# Mutating a nanobody against a DUF2442 protein

The target was a DUF2442 domain-containing protein from Leptolyngbyaceae. Its site, formed mainly by strands and helices, mixed hydrophobic side chains with charged, mostly acidic ones.

Target sequence: MKLNEAVAVRYRRETKAVVVSFADGSQSSWPVRLLEMTKRTDDGYVAIAPNDDELSAVELFGSDAIVWDELGQIFRIEDLQNHIYGRKAWMESLSASVVS

Starting nanobody: DVQLQESGGGSVQAGGSLTLSCTASGLDLKYRVVGWYRQAPGKERELIATILIKGSTDYKDSVQGRFIITRDNTGDNTKSTVTLQMNRLKPEDTAVYYCNTKRKGSTVYTWGQGTRVTVSS

Backbone model:
Amino acid sequence: MKLNEAVAVRYRRETKAVVVSFADGSQSSWPVRLLEMTKRTDDGYVAIAPNDDELSAVELFGSDAIVWDELGQIFRIEDLQNHIYGRKAWMESLSASVVS
Amino acid sequence: DVQLQESGGGSVQAGGSLTLSCTASGLDLKYRVVGWYRQAPGKERELIATILIKGSTDYKDSVQGRFIITRDNTGDNTKSTVTLQMNRLKPEDTAVYYCNTKRKGSTVYTWGQGTRVTVSS
């Protein structure tokens, strides 16, 4: 929706969450621990645990994605709003943790 | 003044391929996050492929495995080109395709005029 376009993003150290602000004045927040953070290697992807300084560098790309360029991470806001935080295996691991 | 130019659009039958190109004047795409968007008739513009400065790529599920975004930083040339290789095209891929970028740390975004892709069944 045009009225609900993302207009800003920031990382909050206090909650360890990324916060997206929308044009209608609303906000959405996602704890970074939900997000599949990896880096590419010659043999595939390896999990990373970025520190607060690295996480604070998050920026918007358009009104559609948040990007950590130095970490090589991108998350579509539409996916985040639909509770999609990573690939299938990651999502399954999140469900198992919450249940147990 | 910064301008992006998309090219490579056209008409193709389902199953076909097209290669879209994005070039810029007034900036070098080598040092930027570049995205490809599309807007089908009556739909909102959607981000379908992104290439980050260090070369990481991301795709919307609807195009994953069929579309490939690349950046060509050839030699001493002063301009980089970002391309979108579109394979196994389907009628639902019919849209105007746009590239987009911004300078790191800026809130100013640059859009091109778009290139039309029509996929007939």

Numbering ran sequentially along each chain, not by an antibody scheme. At the start, the binder's CDR2 lay along target Val67, Gly72 and Ile74, while CDR1, CDR3 and framework residues met target Phe61. All structures and outcomes were computed predictions, untested by experiment. Each step mutated the current lead, the best design up to that point.

## 1. Leu52Gln and Thr101Gln

With Leu52Gln and Thr101Gln, predicted affinity fell sharply. Binder Leu52, in CDR2, had rested against target Val67, Gly72 and Ile74, while Thr101, in CDR3, had only grazed target Phe61. The variant could not be placed reliably, and neither mutation could be blamed alone.

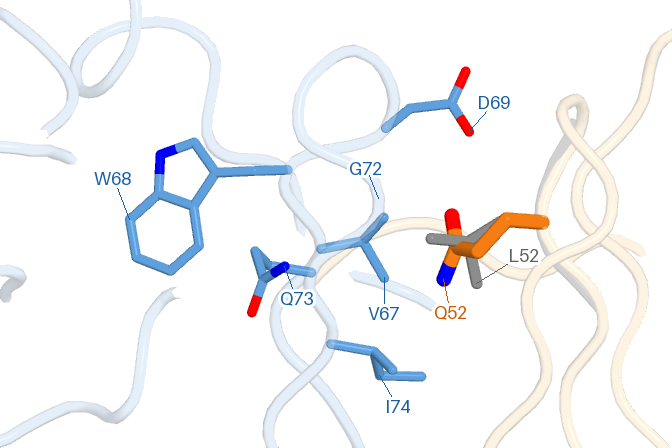
Leu52Gln overlaid on the earlier pose, with the old side chain gray, the new one orange and target residues, including Val67 and Ile74, blue. Throughout, dashed lines are the polar contacts of just the one model drawn; the discussion ignores those that don't recur across predictions.

## 2. Gly35Glu

Gly35Glu ranked far worse. This CDR1 glycine had lain just within reach of target Phe61, and the variant had no dependable pose. There was probably little room for a charged side chain beside the ring.

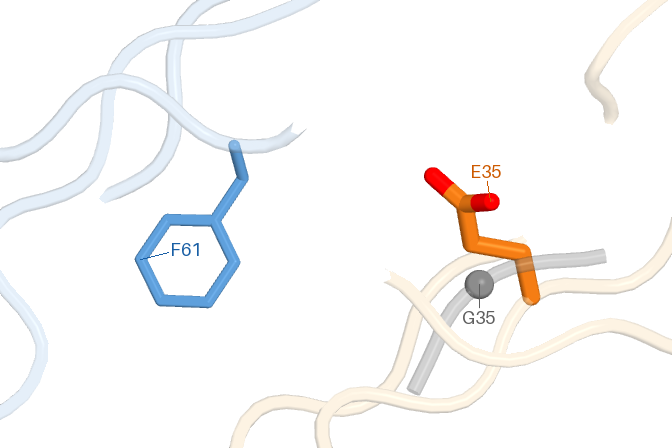
Gly35Glu beside target Phe61.

## 3. Leu52Ala

Leu52Ala made the design much less likely to bind, by the model. Alanine still reached target Ile74 but lost Val67 and Gly72, suggesting that leucine's longer nonpolar side chain was needed to cover this patch.

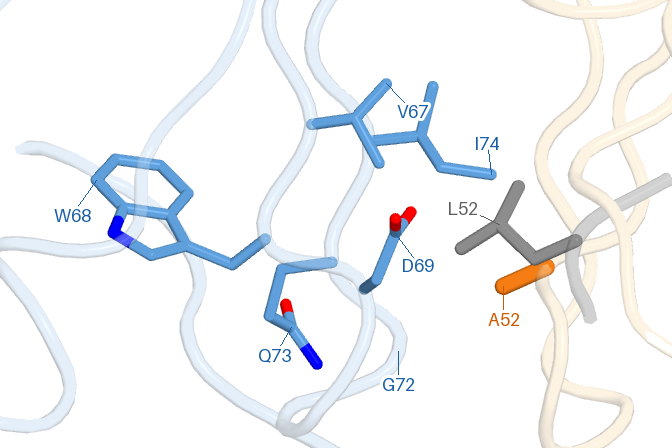
Leu52Ala with target Val67, Gly72 and Ile74.

## 4. Leu52Asn and Lys102Tyr

Pairing Leu52Asn with Lys102Tyr lowered predicted affinity greatly. In CDR3, Lys102 had formed a salt bridge with target Glu59 and leaned on Phe61. Losing that charge or the hydrophobic leucine could have hurt, but the new pose was too uncertain to interpret.

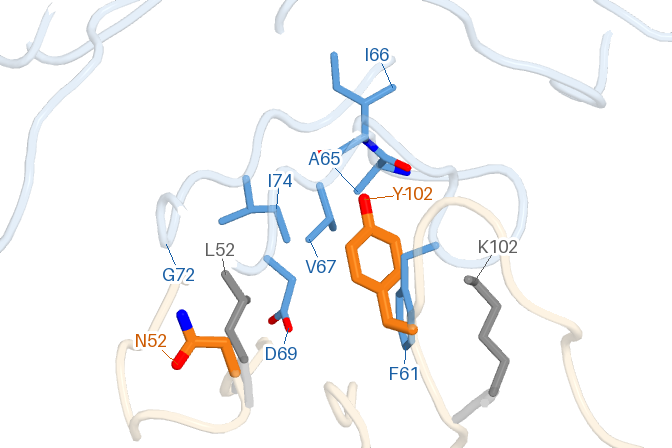
Leu52Asn and Lys102Tyr overlaid on the earlier pose, near target Phe61, Val67 and Ile74.

## 5. Tyr109Gln

Predicted affinity rose with Tyr109Gln, and this variant became the current lead. The CDR3 tyrosine had made no lasting contact, and the smaller, more flexible glutamine only brushed target Phe61 and Gly62. Such faint contacts did not explain the gain.

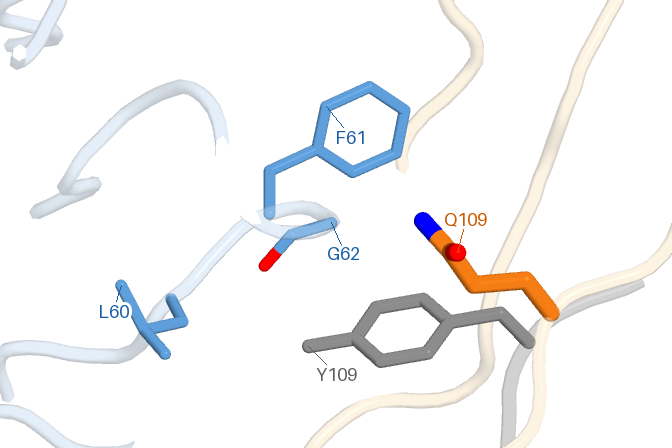
Tyr109Gln near target Leu60, Phe61 and Gly62.

## 6. Asp58Gln

Asp58Gln ranked worse than the current lead. In CDR2, Asp58 had touched target Ile74 and formed a salt bridge with Arg76. Neutral glutamine kept only the Ile74 contact, so the missing charge pair was the likely cost.

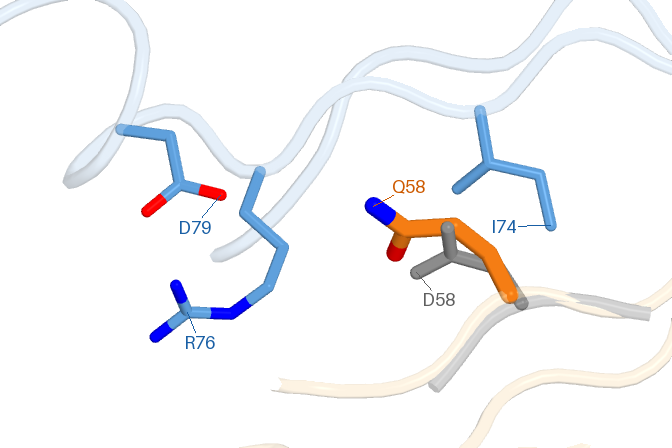
Asp58Gln with target Ile74, Arg76 and Asp79.

## 7. Gly35Arg

By the model, Gly35Arg left binding far less likely. No trustworthy pose emerged. Since both charges had now failed next to target Phe61, side-chain bulk seemed a likelier cause than the sign of the charge.

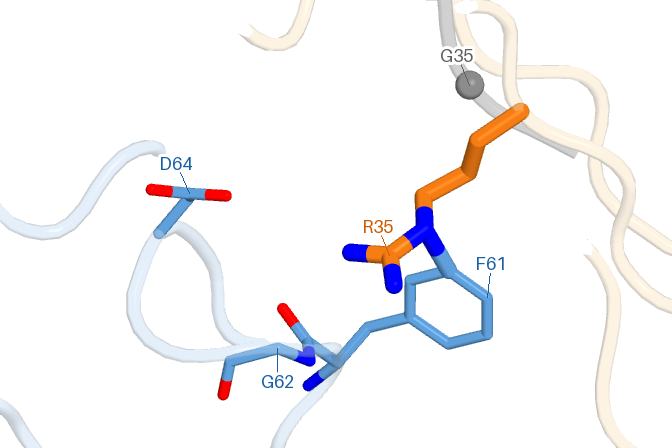
Gly35Arg near target Phe61, Gly62 and Asp64.

## 8. Asp58Tyr

Asp58Tyr brought a large fall in predicted affinity. Tyrosine hydrogen-bonded to the backbone of target Gly72 and lay against Gln73 and Ile74. These contacts apparently could not replace the salt bridge to target Arg76. Binder Gly105 also lost its backbone hydrogen bond to target Glu59.

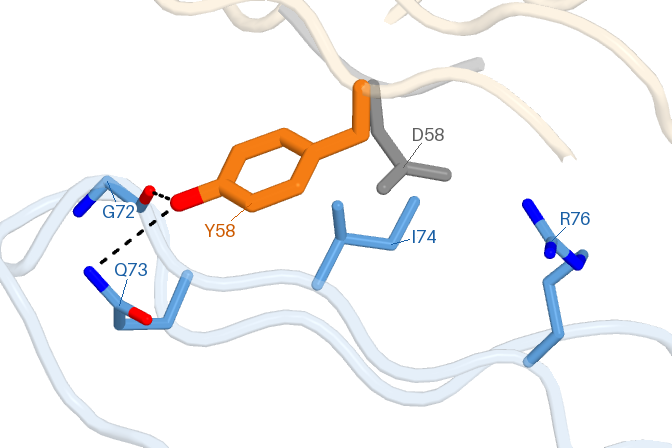
Asp58Tyr with target Gly72, Gln73, Ile74 and Arg76.

## 9. Leu52Phe and Ser56Phe

Together, Leu52Phe and Ser56Phe ranked far worse. The CDR2 rings reached further, Phe52 adding target Gln73 and Ile74, and Phe56 adding Leu71. However, binder Leu47 left target Asp64, and binder Lys60 lost its salt bridge to Glu78. The added bulk may have shifted the framework.

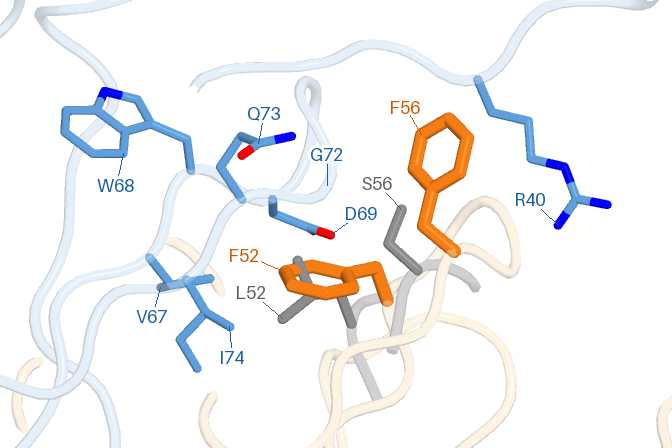
Leu52Phe and Ser56Phe near target Val67, Gly72, Gln73 and Ile74.

## 10. Val33Ile

Val33Ile ranked better and was carried forward with Gln109. This CDR1 position contacted target Phe61 before and after, while binder Tyr37 lost touch with the ring. The slightly larger isoleucine may have fitted more snugly, though the contacts did not establish that.

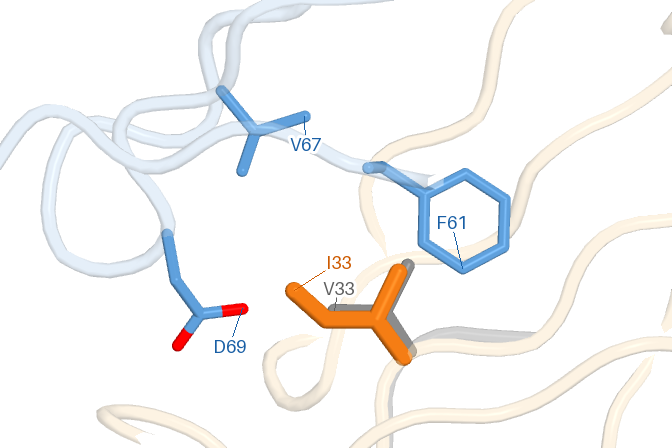
Val33Ile with target Phe61, Val67 and Asp69.

## 11. Ile53Ala and Lys54Ser

Ile53Ala with Lys54Ser left predicted affinity about level, and the lead stood. In CDR2, Ala53 kept a backbone hydrogen bond to target Asp69 but lost isoleucine's packing there. Ser54 traded a salt bridge with target Glu70 for hydrogen bonds to Asp69. Gains and losses plausibly cancelled.

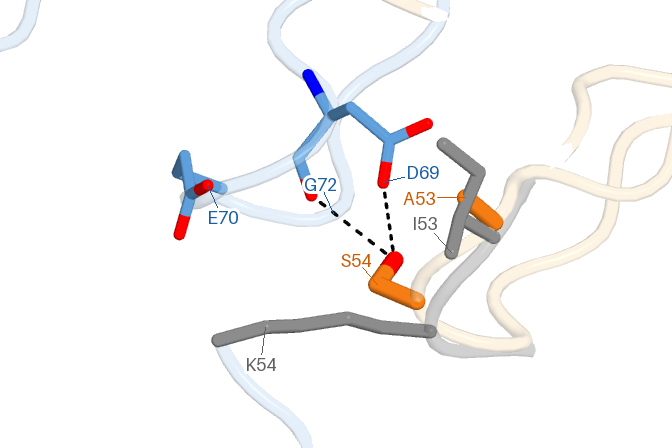
Ile53Ala and Lys54Ser beside target Asp69 and Glu70.

## 12. Asp58Tyr and Gln109Tyr

The combination of Asp58Tyr and Gln109Tyr was much less likely to bind, by the model. Tyr58 hydrogen-bonded to target Arg76 and Asp79, and Tyr109 to the backbone of target Leu60 and Gly62. Yet the salt bridges to target Arg76 and Glu78 both disappeared, perhaps outweighing the new bonds.

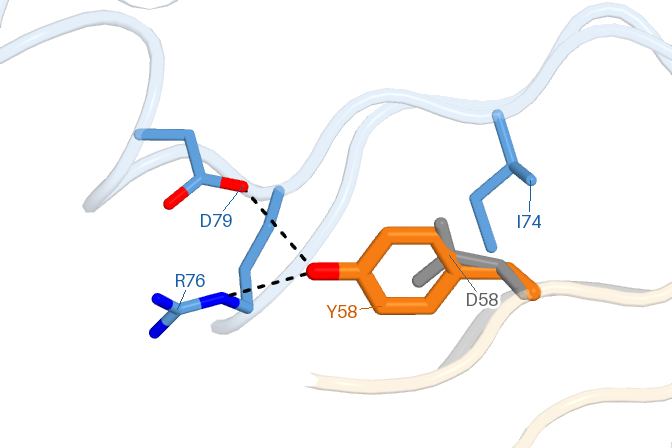
Asp58Tyr with target Ile74, Arg76 and Asp79.

## 13. Gly35Asn and Asp58Tyr

Gly35Asn plus Asp58Tyr ranked far worse. The pair added bulk near target Phe61 and removed the acidic partner of Arg76. No reliable pose was found, and since Asp58Tyr had already done badly alone, asparagine's share remained unknown.

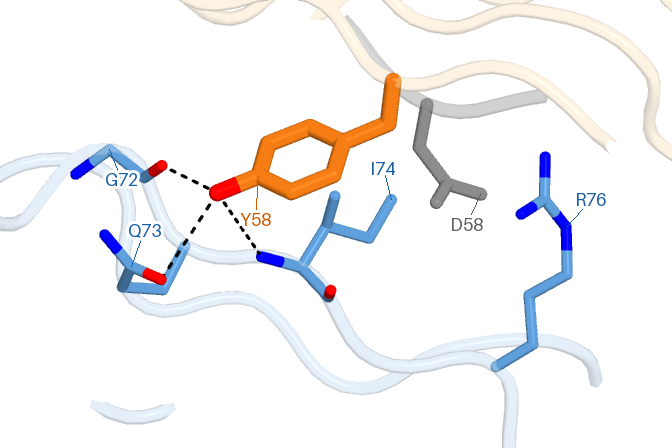
Asp58Tyr near target Gly72, Ile74 and Arg76.

## 14. Lys30Arg

Lys30Arg made essentially no difference to the ranking and was not kept. Neither side chain at this CDR1 position engaged the target consistently, which fitted a neutral result for a swap that preserved charge.

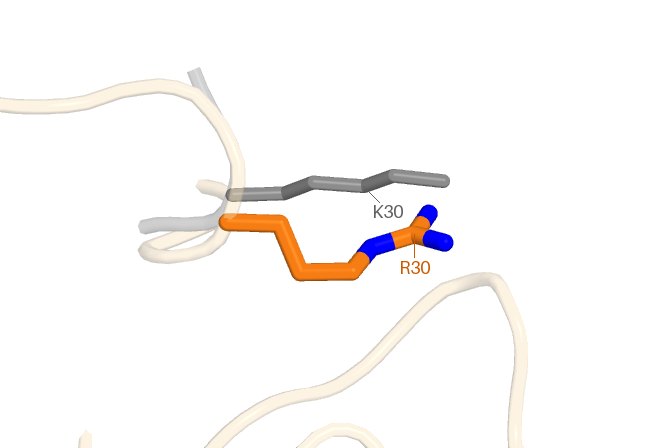
Lys30Arg, with no target residue near enough to draw.

## 15. Gln109Pro

Gln109Pro lowered predicted affinity. In the current lead, Gln109 hydrogen-bonded to the backbone of target Gly62, whereas proline, which lacks a donor, made no stable contact. Elsewhere in CDR3, Asn100 left target Phe61 and Lys104 lost a salt bridge to target Glu70, hinting that proline had altered the loop.

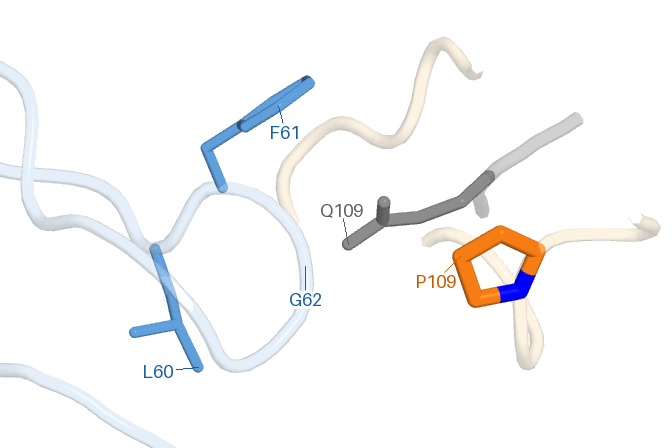
Gln109Pro near target Leu60, Phe61 and Gly62.

## 16. Ile53Thr and Lys104Ala

With Ile53Thr and Lys104Ala, the design was more likely to bind, by the model, and both entered the current lead. Thr53 kept isoleucine's contacts with target Asp69 and added a hydrogen bond, as suits a hydroxyl beside a carboxylate. Ala104 gave up the salt bridge to target Glu70 and settled against Asp69. Binder Ile33 also reached Asp69, and framework Glu44 gained a salt bridge with target Lys2. Neither mutation could be credited separately.

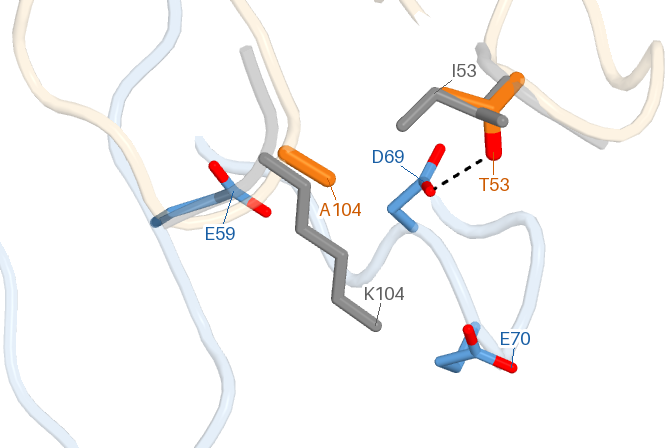
Ile53Thr and Lys104Ala with target Glu59, Asp69 and Glu70.

## 17. Thr50Tyr and Thr53Ile

After Thr50Tyr and Thr53Ile, predicted affinity fell steeply. In CDR2, Thr50 had touched both target Phe61 and Ile74, where tyrosine may have been too large, while Ile53 lacked the hydroxyl for target Asp69. The pose was uncertain, leaving both explanations tentative.

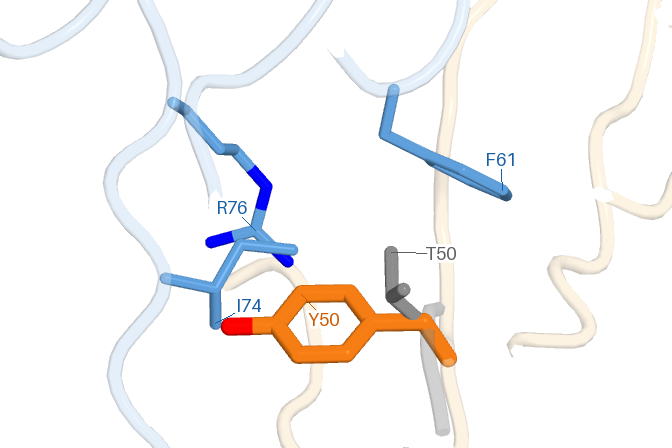
Thr50Tyr with target Phe61, Ile74 and Arg76.

## 18. Gly35Leu and Gln109His

Gly35Leu with Gln109His ranked far worse. Both new side chains met target Phe61, but binder Leu47 and Thr50 lost that ring, and the hydrogen bond from position 109 to target Gly62 vanished. Crowding around Phe61 may have displaced better contacts.

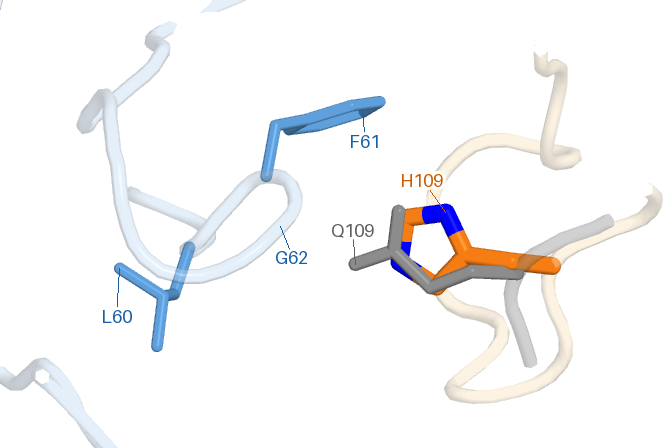
Gln109His near target Leu60, Phe61 and Gly62.

## The best design and what the predictions favored

The lead from step 16 was best overall, carrying Val33Ile, Ile53Thr, Lys104Ala and Tyr109Gln. It ranked far better than the start, with a confidently predicted interface.

Final sequence: DVQLQESGGGSVQAGGSLTLSCTASGLDLKYRIVGWYRQAPGKERELIATILTKGSTDYKDSVQGRFIITRDNTGDNTKSTVTLQMNRLKPEDTAVYYCNTKRAGSTVQTWGQGTRVTVSS

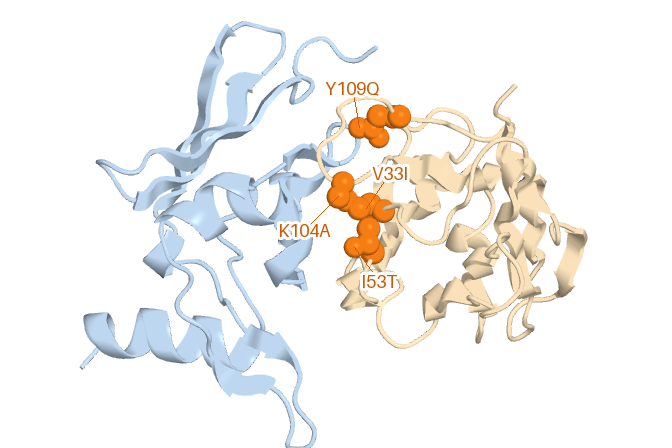
The final complex, with the target pale blue, the binder pale orange and side chains that differ from the start as orange spheres.

The predictions favored moderately sized side chains over the target's hydrophobic residues: binder Ile33, Leu47 and Thr50 around target Phe61, and binder Leu52 across target Val67, Gly72 and Ile74. They also favored an acid at binder position 58, facing target Arg76. Binder Lys60 and Lys102 paired with target Glu78 and Glu59, though neither was tested alone. Glutamine was preferred at binder position 109, by the backbone of target Gly62, as was the combination of Thr53 and Ala104 beside target Asp69.

The changes to avoid, by the model, were adding a side chain at binder Gly35, shortening Leu52 and neutralizing Asp58. Every variant with a new aromatic residue in CDR2 also ranked far worse, even when it gained contacts.